User: A glutamate on one helix stands out at this site, with several side chains of a nanobody's CDR3 gathered around it. The target is a YdhG-like domain-containing protein from the Terrabacteria group.

Target sequence: MFRYNADATAYIESRVSPQREICQALRELILGNFQHMVEEYKWRYPAYYYQRRRICLIGGFKHHANIELFYGAHLKDSKGQIAGLGKHTRHIKFTSLKEIDAPYLVDLVQQSITLSQTNPRR

Starting nanobody: QVQLVESGGGLVQAGDSLRLSCAASGRTSNLKAMAWFRQAPGKEREFVAAISLSDGYTYYADSVRGRFTISKDNAKNTVNLRMNSLKSEDTAIYYCAANNMPSYEFFTRENLYLYWGQGTQVTVSS

Computed backbone of the complex, before any changes:
């Protein structure tokens, strides 16, 4: 069983479809593929930490869901789906479950973990 | 890192039965679901059947419900697909897939599966 944060669960379950399902899929991809990832509830969103360093968060909004990547500006983006103008933090938007590419996202999270271990001040 | 290997494909006649197997190896302890998808010539890959590795819950595409049975052998990390009453429209390459996602609502979504076998051909002649 995944180590779900209770507030993150309440947040996700309160979203409307399809954002609820998108957020649940993202949460399962993050926790299922990264054994030591910790789910927290920060800034009113589910947030994910690896060895006490923030990696990403997820959110469900009126017309889409996001994964926010704290190292997003520094990732090798094989599909070019990372968007935003932040110096470090970038995002990917989803409007449906079929837009989730599991191997692609797992790779971006792995890269984020690696950067967090070699550049801890970010 | 999970490797999936399918076996059991072949040429059969309509009405026959066939059993496919999918063996998982590597870091399999985190797997939560295993599924079969198939792709007929000129068609998109489609969901066939899935099973939860934690509680054995199964789900089937409408086109195969009642004819196909998915089952698991957790001791061998093997999932089987018994296909009865085969029809020509069942002709396809059958792929085994797996993921680490426990929720049943994601079983049919091929884009959520990280691990895939190379596929095994099933051909049903009239």
């Amino acid at each position: 069983m995944f180590r779900y944060n209770a507030d993150a669960t309440a947040y996700i379950e309160s979203r409307v479809s399809p954002q609820r399902e998108i957020c649940q899929a993202l949460r399962e991809l993050i926790l299922g593929n990264f054994q030591h990832m910790v789910e927290e509830y920060k800034w009113r969103y589910p947030a994910y930490y690896y060895q006490r360093r923030r990696i990403c968060l997820i959110g469900g909004f009126k017309h889409h869901a996001n994964i926010e990547l704290f190292y997003g500006a520094h990732l090798k983006d094989s599909k070019g789906q990372i968007a935003g103008l932040g110096k470090h933090t970038r995002h990917i938007k989803f409007t449906s479950l079929k837009e989730i590419d599991a191997p692609y996202l797992v790779d971006l999270v792995q890269q984020s973990i690696t950067l967090s271990q070699t550049n801890p001040r970010r | 890192q999970v490797q999936l290997v399918e076996s059991g494909g072949g040429l059969v006649q309509a009405g026959d039965s066939l059993r496919l197997s999918c063996a998982a190896s590597g870091r399999t302890s985190n797997l939560k679901a295993m599924a079969w998808f198939r792709q007929a010539p000129g068609k998109e890959r489609e969901f066939v059947a899935a099973i939860s590795l934690s509680d054995g819950y199964t789900y089937y595409a409408d086109s195969v419900r009642g004819r196909f049975t998915i089952s698991k052998d957790n001791a061998k990390n093997t999932v089987n697909l018994r296909m009865n009453s085969l029809k020509s429209e069942d002709t396809a390459i059958y792929y085994c897939a797996a993921n680490n996602m426990p929720s049943y609502e994601f079983f049919t979504r091929e884009n959520l599966y990280l691990y895939w076998g190379q596929g095994t051909q099933v051909t049903v002649s009239s």

How should I read the comparisons?

Advisor: Structures and binding changes alike are predictions, not measurements. Each design is built on and compared with the incumbent, the best so far. Numbering is sequential along each chain, with no antibody scheme, and that glutamate is the target's E28.

User: Is the N100→D variant, in CDR3, expected to bind worse?

Advisor: Yes, far worse. The binder's N100 lies against target G32 and hydrogen-bonds to N33, while the variant has no reliable placement. Aspartate cannot donate a hydrogen bond and brings negative charge near target E28, either of which might hurt.

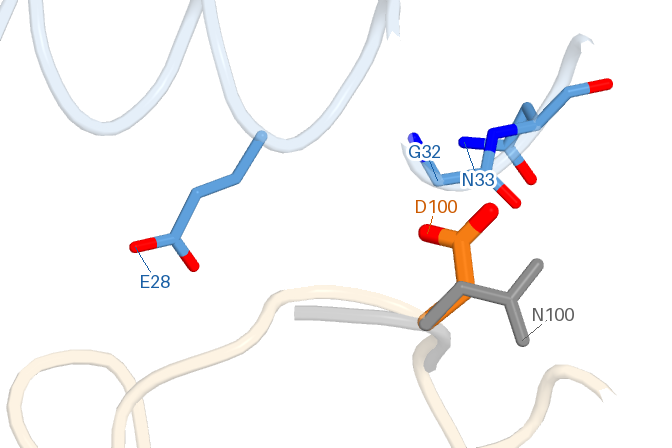
N100→D overlaid on the earlier pose, with the old side chain gray, the new one orange and target E28, G32 and N33 blue. In every panel, a dashed line is a polar contact in that particular model; some don't hold up in repeat predictions, and the text doesn't count them.

User: Is N30→D with F106→Y predicted to be worse than the incumbent?

Advisor: Yes, much worse. The binder's N30, in CDR1, only grazes target G32 and Q35, but F106 nestles among Q24, A25, E28 and L97. An added hydroxyl may fit poorly there, though the new pose is uncertain and neither change is isolated.

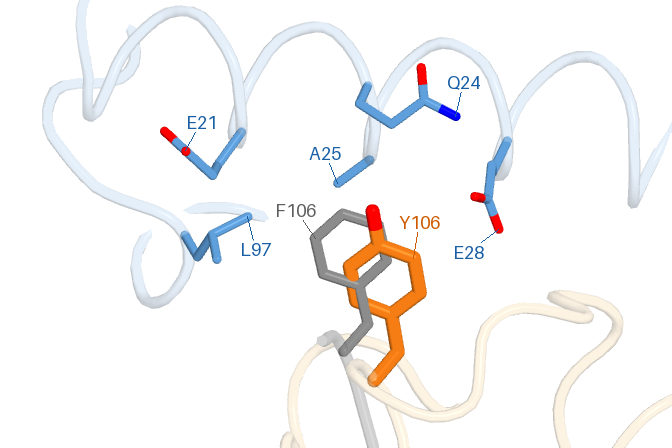
F106→Y with target Q24, A25, E28 and L97.

User: Does F106→L with Y113→D favour or disfavour binding?

Advisor: It strongly disfavours predicted binding, and no dependable pose emerges. Leucine may underfill the ring's space, while aspartate replaces a tyrosine that just brushes target P103. Either could be responsible.

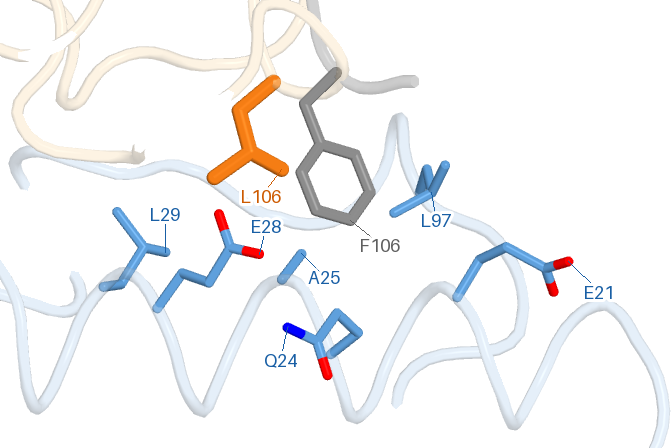
F106→L overlaid on the earlier pose, near target Q24, A25, E28 and L97.

User: True or false: with L114→E, the modelled binder no longer binds as well.

Advisor: True, by a wide margin. The binder's L114 rests on target A102 and V106, and the variant cannot be placed with confidence. A carboxylate probably pays heavily for losing water against these nonpolar groups.

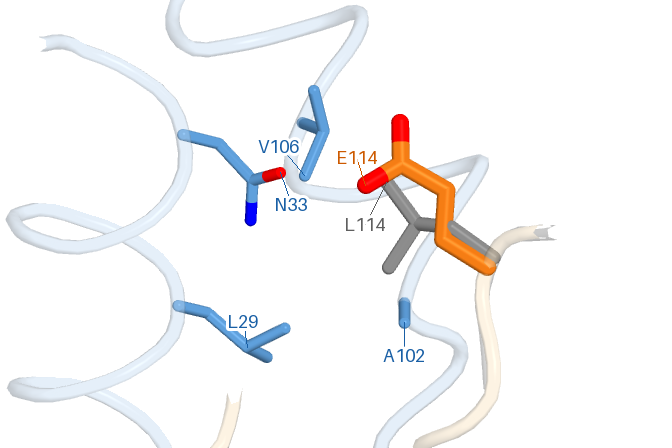
L114→E overlaid on the earlier pose, near target A102 and V106.

User: Which direction does predicted binding move with S103→E?

Advisor: Sharply downward. The binder's S103 hydrogen-bonds to target E28 through both backbone and side chain. The new arrangement is unresolved, but replacing a small donor with a longer acid would plausibly repel E28.

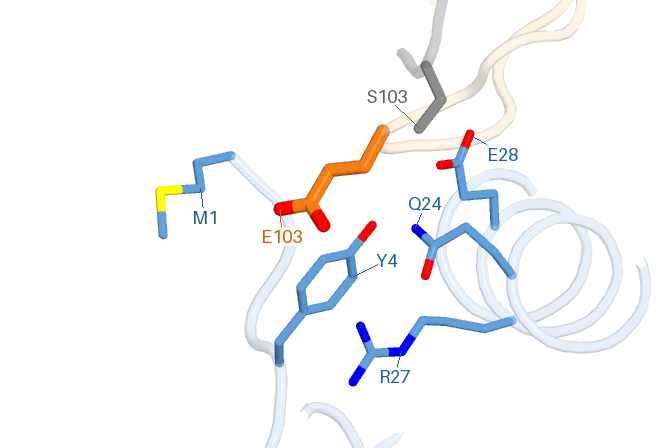
S103→E overlaid on the earlier pose, near target Q24, R27 and E28.

User: If the binder carried L112→V, would predicted binding get stronger?

Advisor: No, it would weaken greatly. The binder's L112 leans on target I100, and the variant has no trustworthy pose. Valine is also hydrophobic, but may be too short to reach.

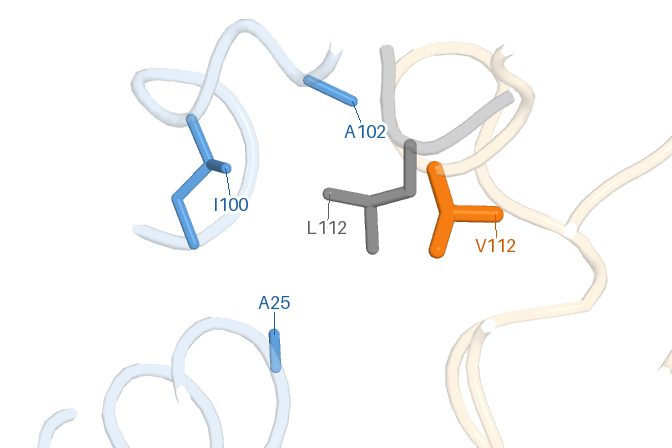
L112→V overlaid on the earlier pose, near target A25, I100 and A102.

User: Is the variant with N100→D and P102→L expected to bind worse?

Advisor: Yes, far worse, with its position unclear. The binder's P102 sits against target F2 and E28. Since N100→D alone already causes a large drop, this says little about leucine.

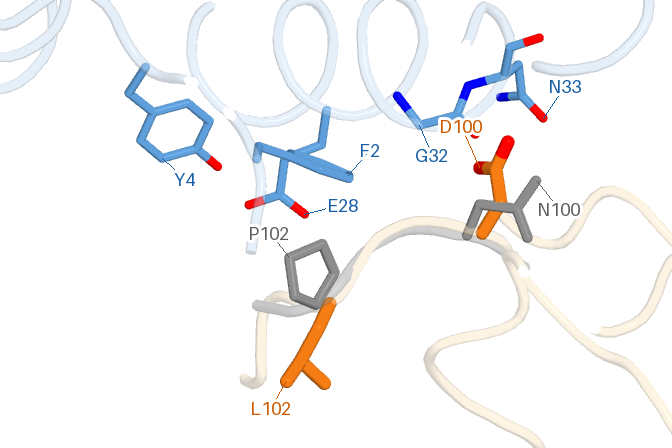
N100→D and P102→L overlaid on the earlier pose, near target F2, E28, G32 and N33.

User: Is R109→H predicted to be worse than the incumbent?

Advisor: No, it is far better, and becomes the incumbent. Both side chains touch target L97, so the contacts do not explain the gain. A compact, mostly neutral ring may suit a leucine neighbour better than a long, charged chain.

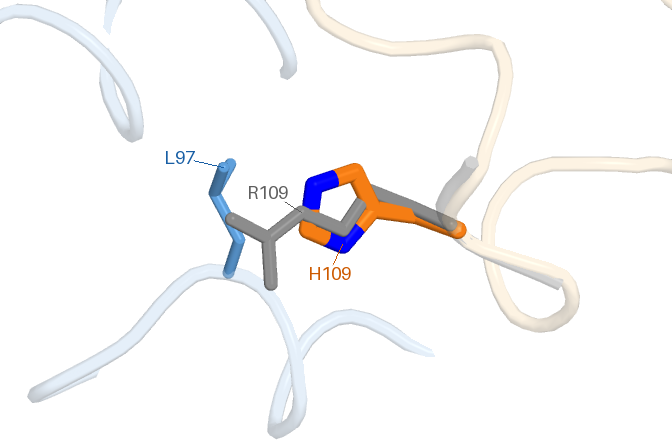
R109→H beside target L97.

User: Does M101→F with N111→E favour or disfavour binding?

Advisor: It heavily disfavours predicted binding, leaving no credible pose. The binder's M101 fits against target A25, E28 and L29. Its N111 hydrogen-bonds to the backbone of target L97 and I100, touches K98, and pairs backbone to backbone with A102. A rigid ring may crowd the helix, or glutamate may fail for lack of a donor.

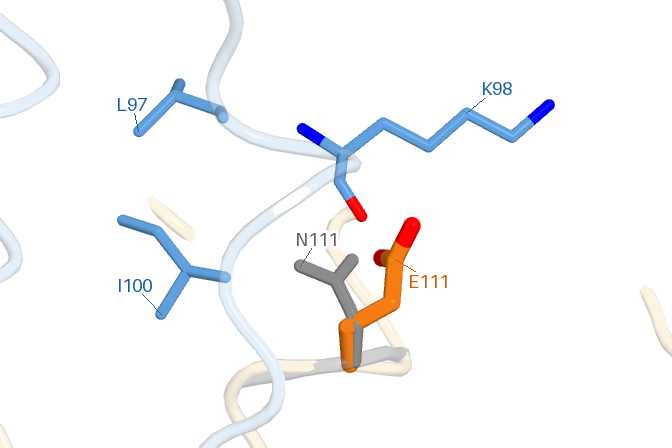
N111→E overlaid on the earlier pose, near target L97, K98 and I100.

User: True or false: with M101→Y and E105→D, modelled binding falls below the incumbent's.

Advisor: True, far below, and the pose is doubtful. Another aromatic replaces the flexible methionine, while the binder's E105, close to the like-charged target E21, is shortened without losing its charge. Crowding at 101 is plausible but not isolated.

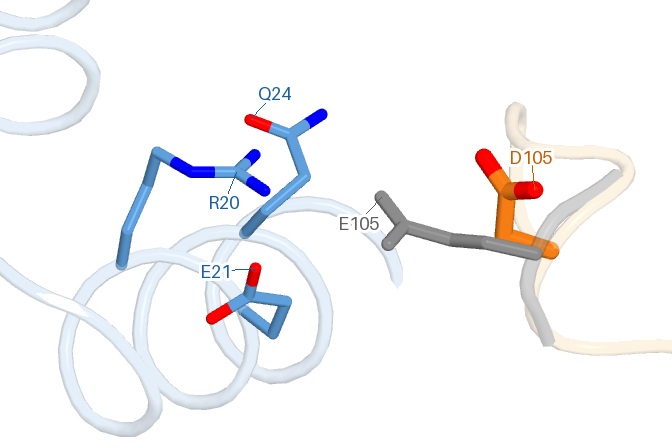
E105→D overlaid on the earlier pose, near target R20, E21 and Q24.

User: Which direction does predicted binding move with N111→Y?

Advisor: Steeply downward. Tyrosine keeps the backbone pairing with target A102 but loses the hydrogen bonds to L97 and I100 and the contact with K98. The binder's L114 gains contact with target P103, which does not compensate. The amide's bonds therefore seem important.

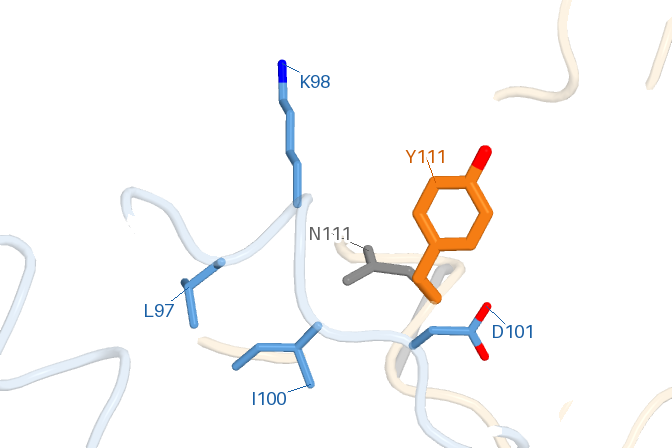
N111→Y with target L97, K98, I100 and D101.

User: With N111→F and L114→S, would predicted binding get stronger?

Advisor: No, it would weaken greatly, and no convincing pose remains. Phenylalanine cannot make the amide's hydrogen bonds, and serine offers target A102 and V106 little nonpolar surface. Both may contribute.

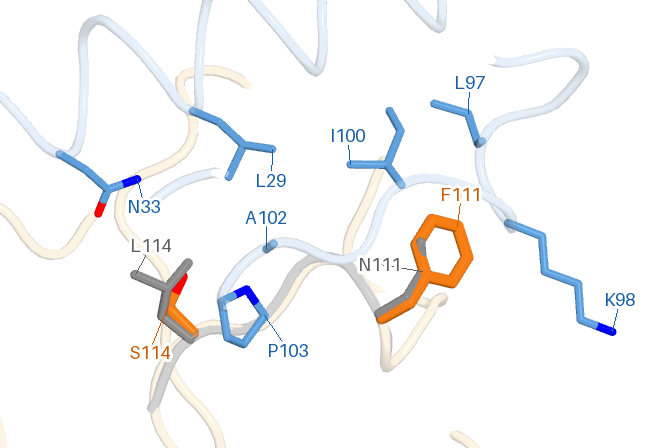
N111→F and L114→S overlaid on the earlier pose, near target L97, K98, I100 and A102.

User: Is the Y113→F variant expected to bind worse?

Advisor: Yes, far worse, with an uncertain placement. The binder's Y113 only skims target P103, so the contacts do not account for this. Its hydroxyl might help support the CDR3 loop.

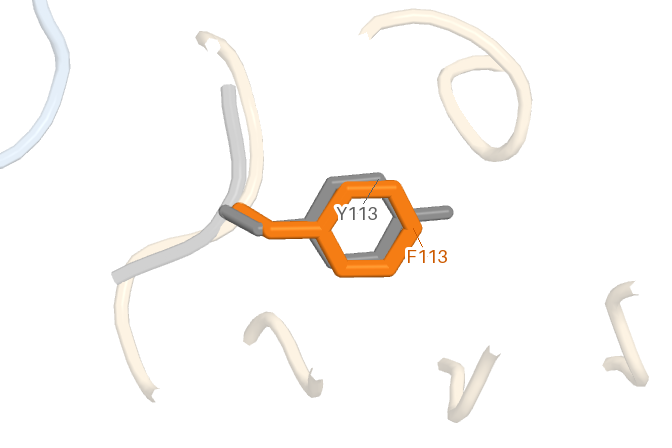
Y113→F overlaid on the earlier pose, with no target residue close enough to draw.

User: Is L114→W predicted to be worse than the incumbent?

Advisor: Yes, much worse, and it cannot be positioned reliably. Tryptophan is largely nonpolar, but may be too bulky for leucine's place against target A102 and V106.

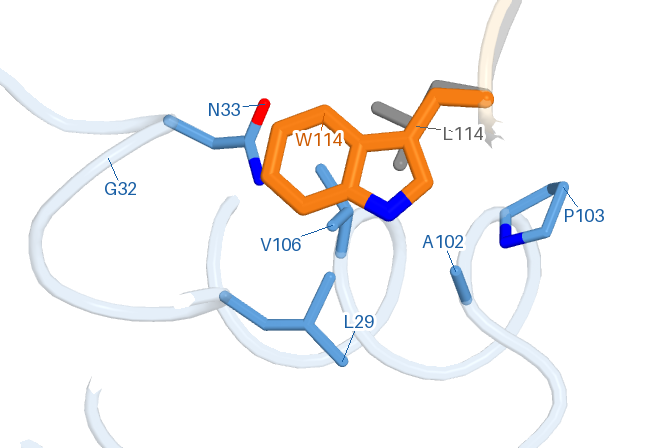
L114→W overlaid on the earlier pose, near target L29, A102, P103 and V106.

User: Does P102→N with N111→Q favour or disfavour binding?

Advisor: Neither: predicted binding is about the same, so the incumbent stays. There, the binder's P102 touches target M1 and E28, whereas asparagine touches F2 and hydrogen-bonds to E28 through its backbone. Glutamine at 111 keeps the target contacts with L97, K98 and A102, but trades the hydrogen bond to I100 for packing. The binder's L114 also reaches target P103. Keeping an amide may explain the tolerance, although the changes could offset each other.

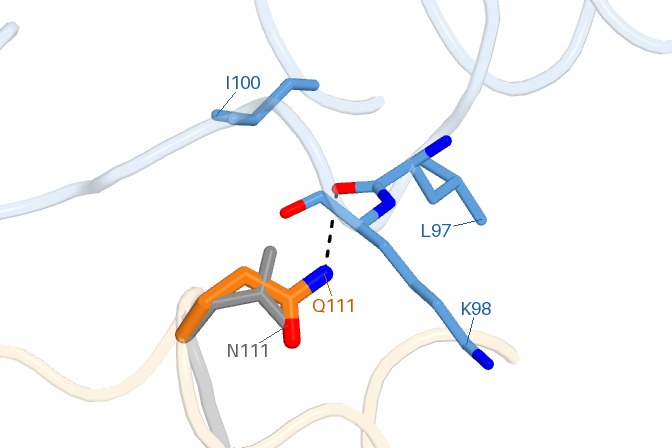
N111→Q with target L97, K98 and I100.

User: True or false: with T108→V, the modelled binder no longer binds as well.

Advisor: False; it binds better and becomes the incumbent, carrying H109 with it. Neither residue makes lasting contact with the target, so any benefit is presumably indirect, perhaps through loop shape.

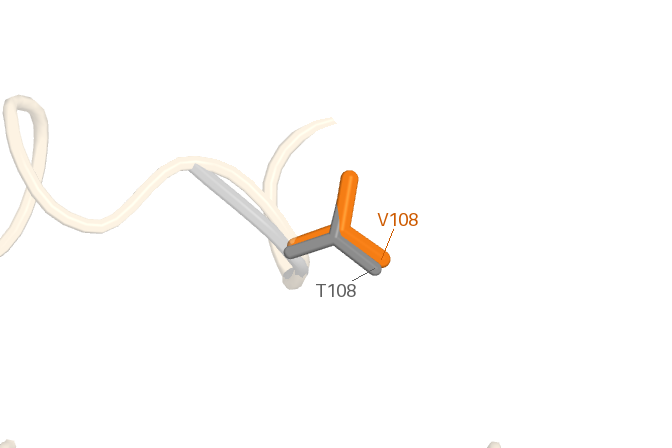
T108→V, with no target residue close enough to draw.

User: Which direction does predicted binding move with Y104→R and L114→M?

Advisor: Upward, and both are kept. Binder position 104 has no persistent target contact before or after. Methionine retains target A102 and V106 and adds P103, perhaps because a flexible nonpolar chain conforms well. However, that contact also appears in designs that do not improve, and neither change can take the credit alone.

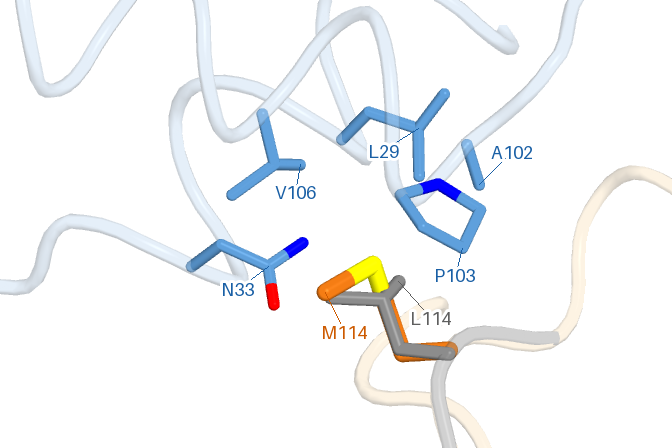
L114→M with target A102, P103 and V106.

User: Which design is best overall, and what does this target want?

Advisor: The best carries Y104→R, T108→V, R109→H and L114→M. It has a confidently modelled interface and is predicted to bind far better than the start.

Final nanobody: QVQLVESGGGLVQAGDSLRLSCAASGRTSNLKAMAWFRQAPGKEREFVAAISLSDGYTYYADSVRGRFTISKDNAKNTVNLRMNSLKSEDTAIYYCAANNMPSREFFVHENLYMYWGQGTQVTVSS

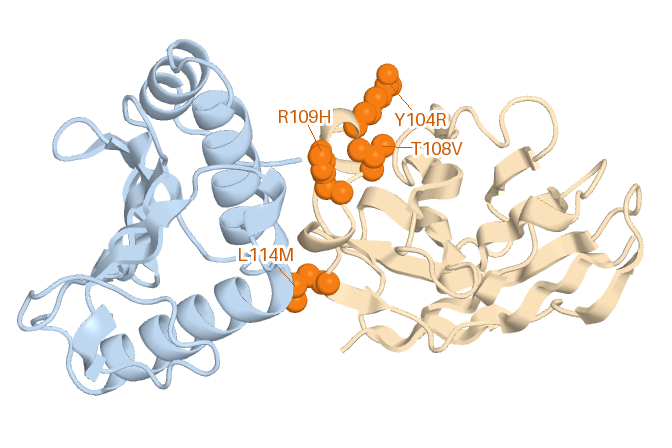
The final complex, with the target pale blue, the binder pale orange and the changed side chains as orange spheres.

The predictions favour a CDR3 that combines well-placed hydrogen bonds with closely sized nonpolar side chains. On the polar side, they favour binder N100 against target G32 and N33, a small donor at 103 for target E28, and an amide at 111 for the backbone around target L97 and I100. Binder E105 forms a salt bridge with target R20, though its value is not isolated.

For packing, they favour binder L112 against target I100, leucine or methionine at 114 against target A102 and V106, and histidine over arginine at 109 beside target L97. Binder M101 and F106 cover the helix around target A25 and seem worth keeping, although both are only changed in pairs. Binder Y113 and V108 are preferred despite little or no direct contact.

The predictions argue against acids at binder positions 100, 103 and 114, aromatics at 111, a shorter chain at 112, tryptophan at 114 and losing the hydroxyl at 113.